# Nanobody design against a Saccharomycetales ribosomal protein/NADH dehydrogenase domain-containing protein

Target sequence: MSKFVIPTALKELRFHLSQTGEASIPVRNFLTKNYPSLKTQSNYKLPILIRESYGIPPTLTARFERGEEVKTSLEGLDEAGVEKALNELLKR

Starting nanobody (numbered sequentially, not by an antibody scheme): EVQLVESGGGVVQPGGSLRLSCVASRITFGLNFMAWYRQTPGNQRDWLATIDYFGTPDYADSVKGRFTVSRDNAKNTVYLQMNSLRPEDTALYYCRDLDGDYWGQGTLVTVSS

Modelled complex:
């Protein structure tokens, strides 16, 4: 049914990518394929921010109610690994 | 808050081409994922194409090969190049900002001999 289960406590997702690094390619492909589903499944209320920086490994940050943030590395993951990492953050 | 204005619609003969533009204003962080839809009277809006943050397009099967979506981030503008137009492409065309679920007012395309 739903590919993602978006908790109400989640207030923002932030993807940091390197501008040119190969390590970010699976994250870009993941976003290309799944961003619309993430927006639809959150009724377009979940901000999903994409930020490119120089020379950094790809990371995913989730911001929850009361300002709590959880960050995880996406370095070395393929698209399925990125999906798994996101779903682990969503379970909180 | 975000304002989207489509333009470039008009009357064209079958086989012709049009280029639609969607200009965004009142945005803080630039364009993210943008999409084109169209609507005929009495029907839901049909998705046609999406262009993501990175410039990667995706198309509905009904327009693949004939329509091309592109973006110019410096101008906060998304384009839809429509080639080989057919009478069934006659519709009101909308752009959509997927990050905040914002829509334009639409631009009319009529394909008629």
């Amino acid at each position: 049914m739903s590919k993602f289960v978006i908790p109400t406590a989640l207030k923002e997702l932030r993807f940091h990518l390197s501008q040119t690094g190969e390590a970010s390619i699976p994250v870009r492909n993941f976003l290309t394929k799944n961003y619309p589903s993430l927006k639809t499944q959150s009724n377009y209320k979940l901000p999903i921010l994409i930020r490119e920086s120089y020379g950094i490994p790809p990371t995913l940050t989730a911001r929850f109610e009361r300002g709590e943030e959880v960050k995880t590395s996406l370095e070395g993951l393929d698209e399925a690994g990125v999906e798994k990492a996101l779903n682990e953050l969503l379970k909180r | 808050e975000v304002q989207l204005v489509e333009s470039g619609g008009g009357v064209v003969q079958p086989g012709g081409s049009l280029r639609l533009s969607c200009v965004a204003s009142r945005i803080t962080f630039g364009l993210n994922f943008m999409a084109w839809y169209r609507q005929t009277p009495g029907n839901q809006r049909d998705w046609l194409a999406t262009i993501d943050y990175f410039g990667t397009p995706d198309y509905a099967d009904s327009v693949k090969g004939r329509f091309t979506v592109s973006r110019d981030n410096a101008k906060n503008t998304v384009y839809l190049q429509m080639n080989s137009l057919r009478p069934e492409d006659t519709a009101l065309y909308y752009c959509r900002d997927l990050d905040g679920d914002y829509w334009g007012q639409g631009t009319l395309v009529t394909v008629s001999s």

Every structure and outcome here is computed, and none rests on a binding measurement.

## Round 1: position 28

The nanobody gets aspartate in place of Thr28, in CDR1. The starting design has no reliable pose, so the threonine has no known partners. The variant is inferior by the score and is dropped. It cannot be placed reliably either, leaving no contacts to explain why.

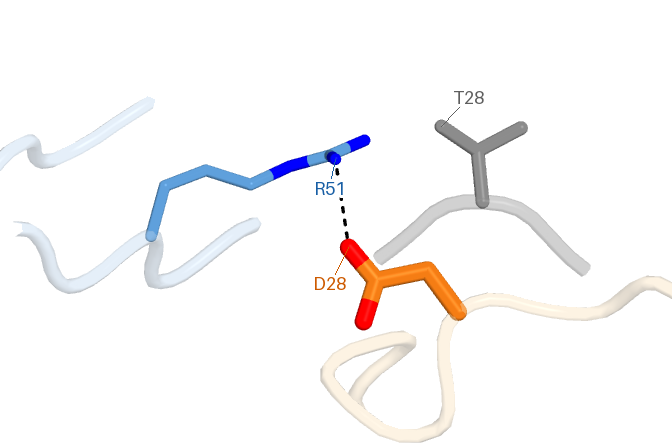
Aspartate (orange) in place of Thr28 (gray), with the target's Arg51 (blue). The close-ups each come from a single predicted structure, whose polar contacts are dashed; the text goes by what most predictions agree on, which may be fewer bonds.

## Round 2: positions 33 and 101

This round puts valine in place of Phe33 (CDR1) and arginine in place of Asp101 (CDR3), neither with established contacts. Predicted affinity decreases, so the baseline stays. The pose remains uncertain, and the two effects cannot be separated.

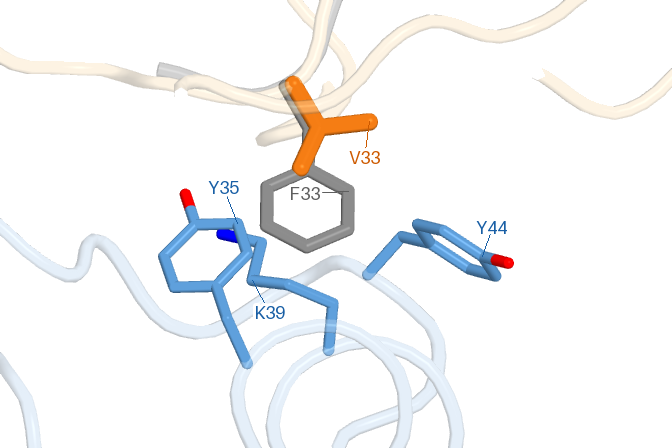
Valine in place of Phe33, with the target's Tyr35, Lys39 and Tyr44.

## Round 3: positions 29 and 32

CDR1 takes tyrosine in place of Phe29 and aspartate in place of Asn32, again without known prior contacts. The pair is expected to enhance affinity greatly and becomes the baseline.

A credible pose emerges. Asp32 packs against the target's Leu49, hydrogen-bonds to its Ile50 backbone and forms a salt bridge with its Arg51, all on one strand. Tyr29 has no consistent partner. The new charge pair is a plausible cause, though neither replacement is tested alone.

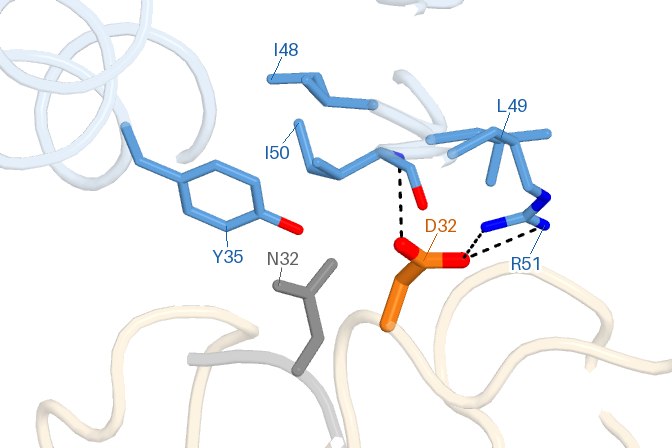
Aspartate in place of Asn32, with the target's Leu49, Ile50 and Arg51.

## Round 4: positions 53 and 99

Next come aspartate in place of Tyr53 (CDR2) and tryptophan in place of Asp99 (CDR3). Tyr53 rests on the target's Ile50 and hydrogen-bonds to its Glu52, while Asp99 forms a salt bridge with the target's Lys39 and touches its Pro47.

The result is far inferior by the score and is discarded. No dependable pose remains. Losing the salt bridge could be responsible, as could putting an acid near the target's Glu52.

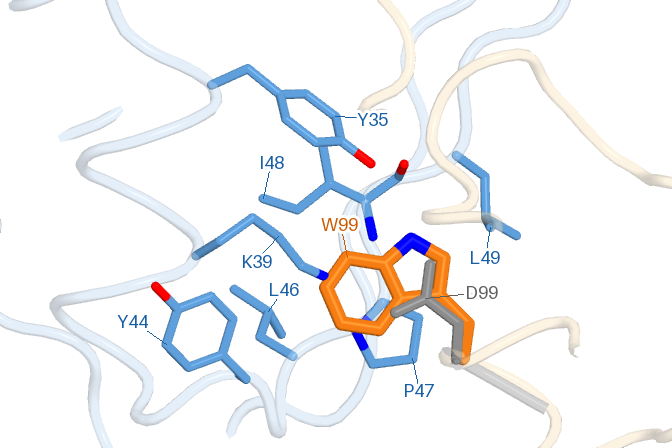
Tryptophan in place of Asp99, with the target's Lys39 and Pro47.

## Round 5: position 100

CDR3 receives phenylalanine in place of Gly100, which has no stable contact with the target. Predicted affinity increases, and this becomes the baseline. The ring lies against the target's Pro47 and Leu49, probably covering a nonpolar patch that glycine, lacking a side chain, leaves exposed.

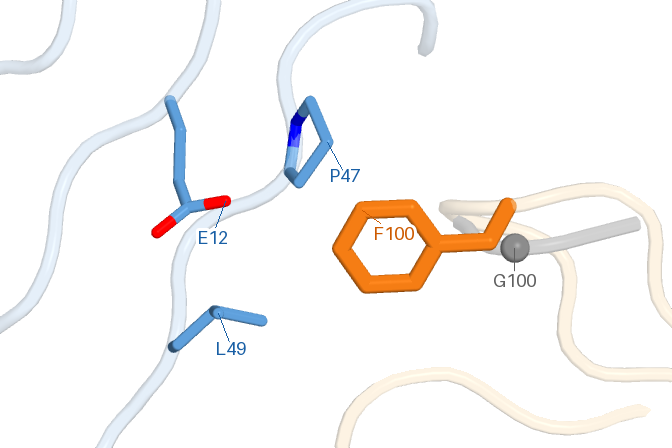
Phenylalanine in place of Gly100, with the target's Pro47 and Leu49.

## Round 6: positions 32 and 99

Here we have arginine in place of Asp32 and serine in place of Asp99, residues that pair with the target's Arg51 and Lys39, respectively. Predicted affinity decreases sharply, and both aspartates stay. The variant has no trustworthy pose, perhaps because both salt bridges go and the new arginine would face a like charge.

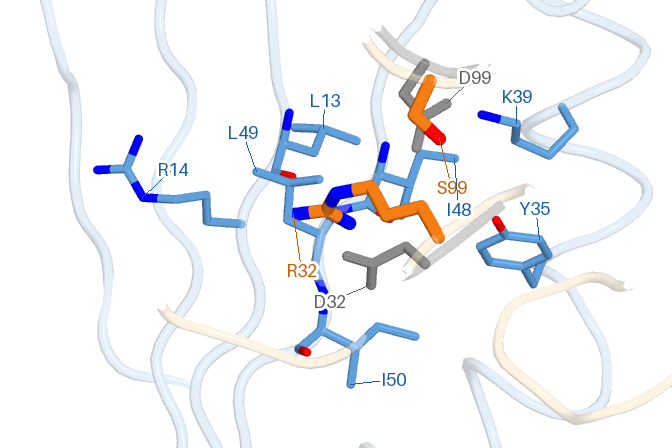
Arginine in place of Asp32 and serine in place of Asp99, with the target's Lys39, Leu49 and Ile50.

## Round 7: positions 53 and 99

The variant has leucine in place of Tyr53, which contacts the target's Ile50 and Glu52, and valine in place of Asp99, the partner of its Lys39. These are expected to reduce affinity greatly and are not kept. The placement becomes uncertain. Both new side chains could pack, but neither can supply the old polar interactions, which may explain the loss.

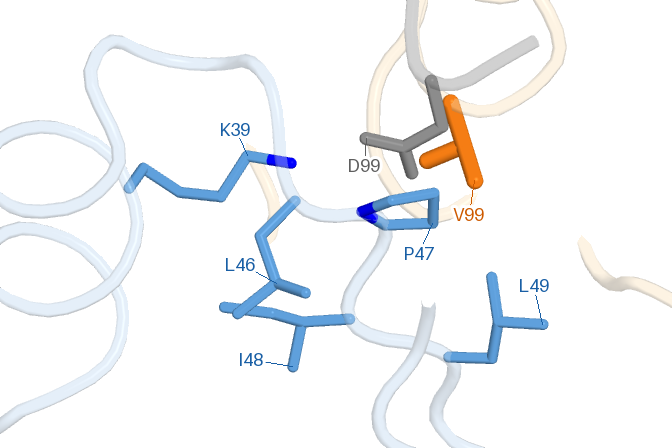
Valine in place of Asp99, with the target's Lys39 and Pro47.

## Round 8: positions 30 and 100

This round tries serine in place of Gly30 (CDR1), which grazes the target's Arg51, and tyrosine in place of Phe100, which covers its Pro47 and Leu49. By the score, the pair is inferior, so the baseline holds.

Ser30 now packs against the target's Arg51, and Tyr100 keeps the ring's contacts while adding a hydrogen bond to the target's Glu12. These additions leave the decline unexplained.

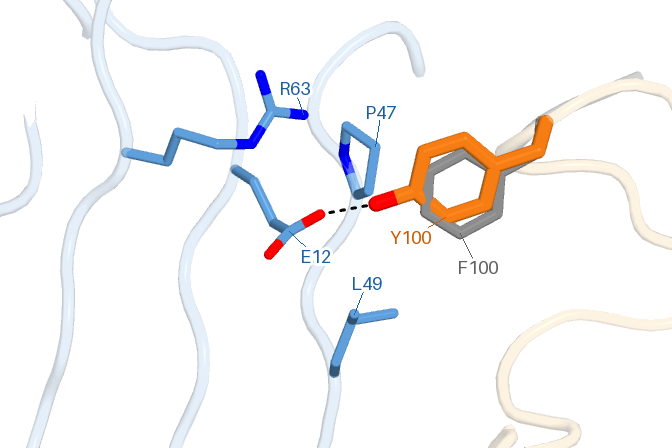
Tyrosine in place of Phe100, with the target's Glu12, Pro47 and Leu49.

## Round 9: positions 30 and 53

Now there is arginine in place of Gly30, at the fringe of the target's Arg51, and glycine in place of Tyr53, which engages its Ile50 and Glu52. Predicted affinity decreases, and neither is adopted.

The nanobody docks differently, with Arg30 against the target's Tyr44 and Gly53 just brushing that residue. Loss of the ring or repulsion from the target's Arg51 may disfavor the earlier pose.

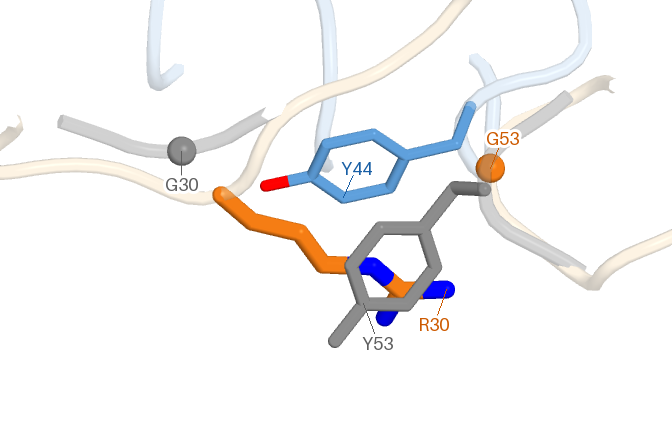
Arginine in place of Gly30 and glycine in place of Tyr53, with the target's Tyr44.

## Round 10: position 33

The single replacement is tyrosine in place of Phe33, whose ring sits against the target's Lys39 and Tyr44. Predicted affinity is essentially unchanged, and the baseline stays. Tyrosine touches the same residues, suggesting that the hydroxyl is tolerated but adds little.

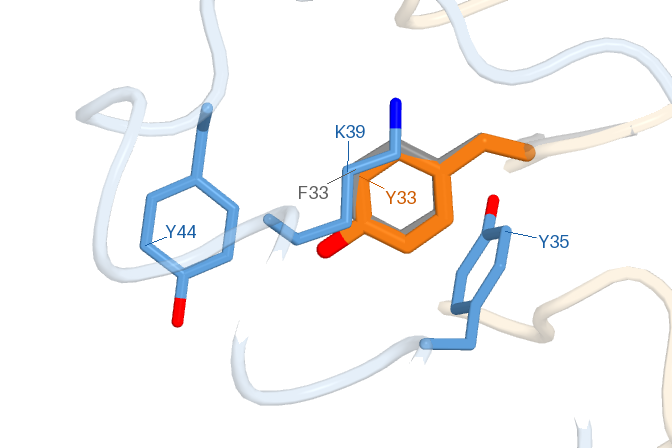
Tyrosine in place of Phe33, with the target's Tyr35, Lys39 and Tyr44.

## Round 11: positions 99 and 100

CDR3 gets methionine in place of Asp99 and isoleucine in place of Phe100. The old residues share the target's Pro47, and reach its Lys39 and Leu49, respectively. This variant is much inferior by the score and is set aside. It has no convincing pose, possibly because it gives up both a charge and a flat ring.

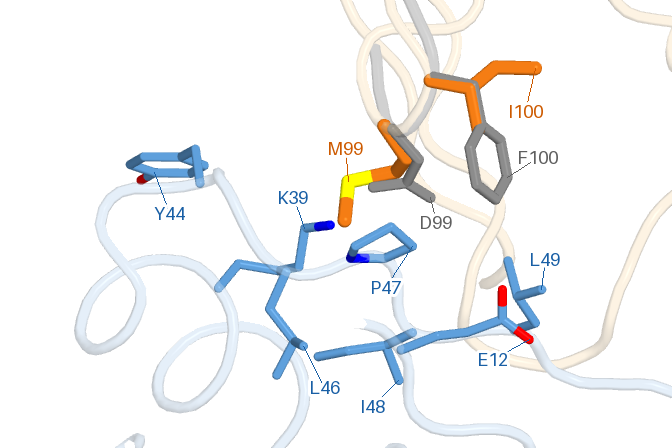
Methionine in place of Asp99 and isoleucine in place of Phe100, with the target's Lys39, Pro47 and Leu49.

## Round 12: position 99

This time the only change is isoleucine in place of Asp99, the residue contacting the target's Lys39 and Pro47. It is expected to reduce affinity severely, so aspartate stays. The pose is no longer reliable. A nonpolar side chain apparently cannot substitute for the salt bridge, and losing Asp99 could also account for rounds 4, 6, 7 and 11.

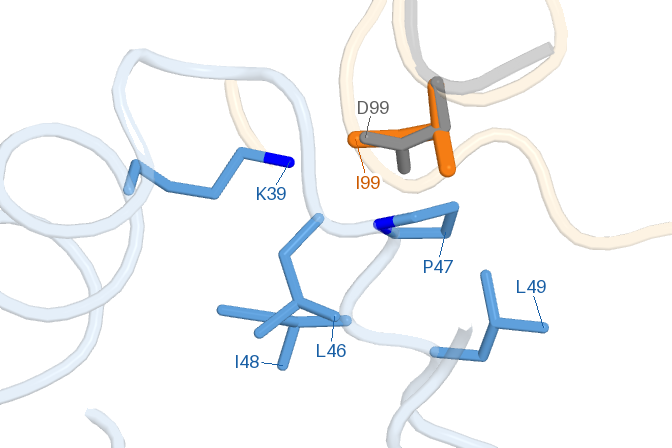
Isoleucine in place of Asp99, with the target's Lys39 and Pro47.

## Round 13: positions 33 and 57

Tyrosine in place of Phe33, next to the target's Lys39 and Tyr44, comes with alanine in place of Pro57, a CDR2 residue without lasting target contact. The combination is superior by the score, and both carry forward.

Tyr33 keeps the same partners, and Ala57 gains none. Since tyrosine alone was neutral, the gain seems to need Ala57, alone or in combination. The contacts don't show why, though removing proline may let the backbone adjust.

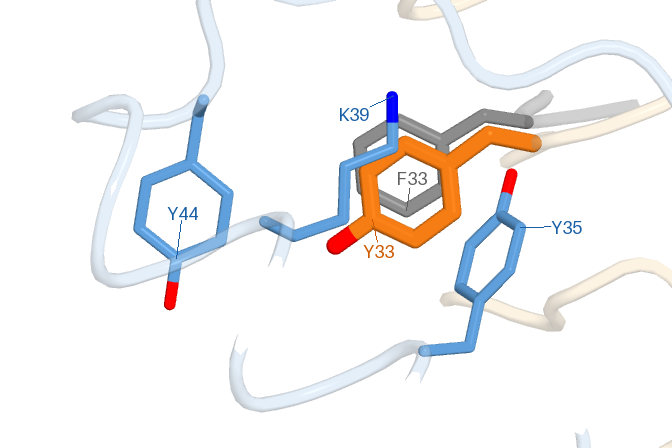
Tyrosine in place of Phe33, with the target's Lys39 and Tyr44.

## Round 14: position 99

The nanobody takes glutamate in place of Asp99, which bridges to the target's Lys39 and leans on its Pro47. Predicted affinity decreases steeply, and the replacement is dropped.

Glu99 retains both contacts and adds hydrogen bonds to the target's Tyr35 and Ile48 backbone, so the contacts don't explain the loss. The longer, more flexible side chain may fit only with strain. Charge alone appears insufficient here.

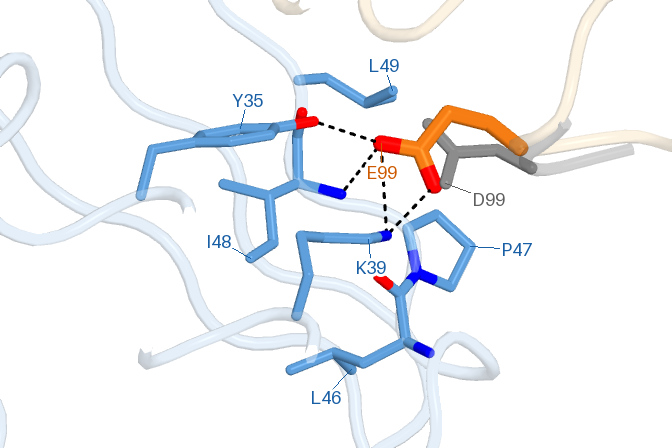
Glutamate in place of Asp99, with the target's Tyr35, Lys39, Pro47 and Ile48.

## Round 15: positions 56 and 100

Leucine in place of Thr56 (CDR2), which has no regular partner, accompanies tyrosine in place of Phe100, which lies on the target's Pro47 and Leu49. Together they are expected to reduce affinity, leaving the baseline as it is.

Leu56 only skims the target's Pro36. Tyr100 keeps the target's Pro47 and hydrogen-bonds to its Glu12, but loses its Leu49. That bond may not repay the cost of stripping water from the polar groups, although this tyrosine is never tested alone.

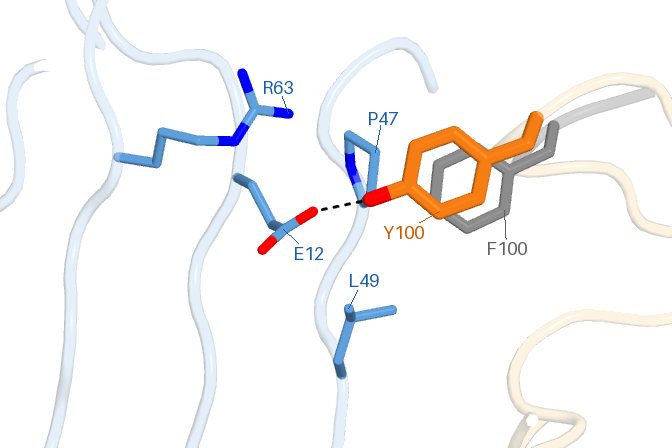
Tyrosine in place of Phe100, with the target's Glu12, Pro47 and Leu49.

## Round 16: position 100

Here leucine in place of Phe100 changes the side chain covering the target's Pro47 and Leu49. The score rates it inferior, so phenylalanine stays. Leu100 hardly reaches the target's Pro47 and misses its Leu49, while the nanobody's Tyr53 stops packing against the target's Glu52. Leucine is probably too small to span the patch.

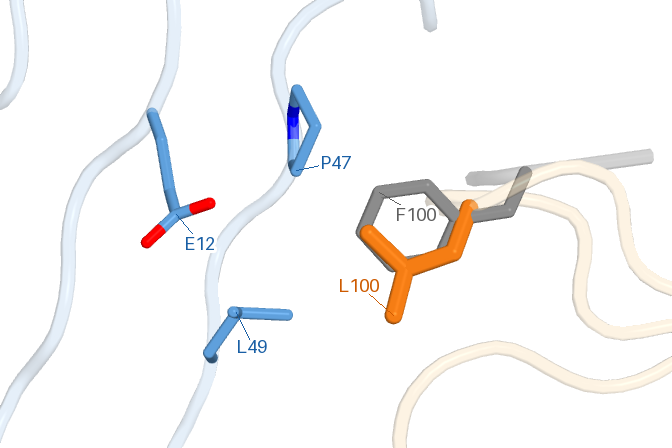
Leucine in place of Phe100, with the target's Pro47 and Leu49.

## Round 17: position 54

CDR2 gets threonine in place of Phe54, which nestles between the target's helical Leu31, Thr32 and Tyr35 and its strand residue Ile50. Predicted affinity decreases greatly, and the baseline stands. No reliable pose is found, likely because a small polar side chain cannot fill this largely hydrophobic site.

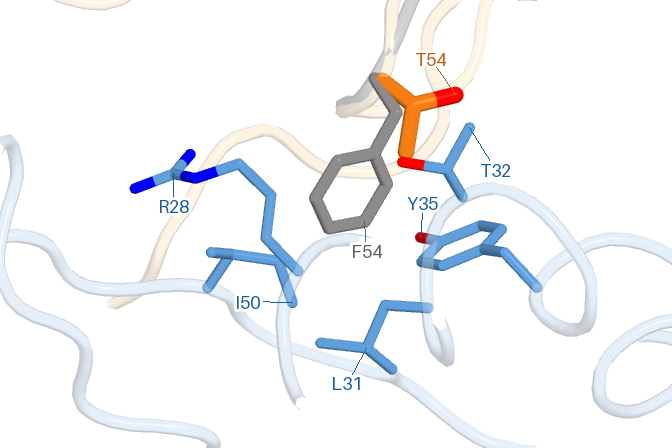
Threonine in place of Phe54, with the target's Leu31, Thr32, Tyr35 and Ile50.

## What the predictions favor

The best design comes from round 13. It carries Tyr29, Asp32, Tyr33, Ala57 and Phe100, has a confidently modelled interface, and is far superior to the start by the score.

Final nanobody: EVQLVESGGGVVQPGGSLRLSCVASRITYGLDYMAWYRQTPGNQRDWLATIDYFGTADYADSVKGRFTVSRDNAKNTVYLQMNSLRPEDTALYYCRDLDFDYWGQGTLVTVSS

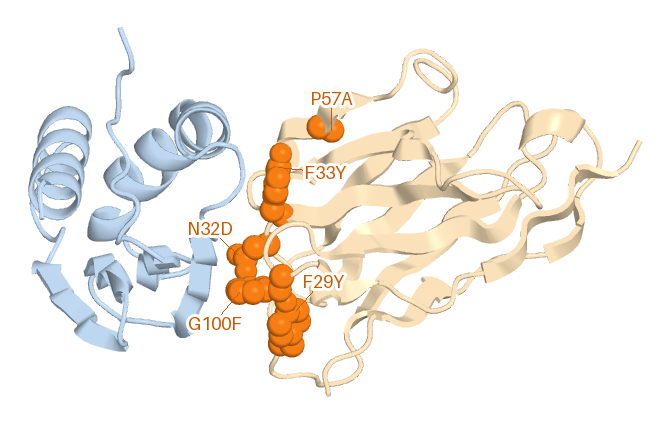
The final complex, with the target in pale blue, the nanobody in pale orange and side chains that differ from the start as orange spheres.

The predictions favor two nanobody aspartates facing positive charges: Asp32 at the target's Arg51 and Asp99 at its Lys39. The evidence is firmer for Asp99, where even glutamate fares much worse.

Aromatic rings supply much of the remaining interface. The nanobody's Phe54 fits between the target's helix and Ile50, and its Phe100 covers the target's Pro47 and Leu49. Its Tyr53 meets the target's Ile50 and Glu52, while phenylalanine or tyrosine at position 33 suits the target's Lys39 and Tyr44. The nanobody's Asp52, never varied, packs against the target's Tyr35.

The predictions argue against replacing Asp99, shrinking the rings at positions 54 and 100, or assuming that extra hydrogen bonds make a better design.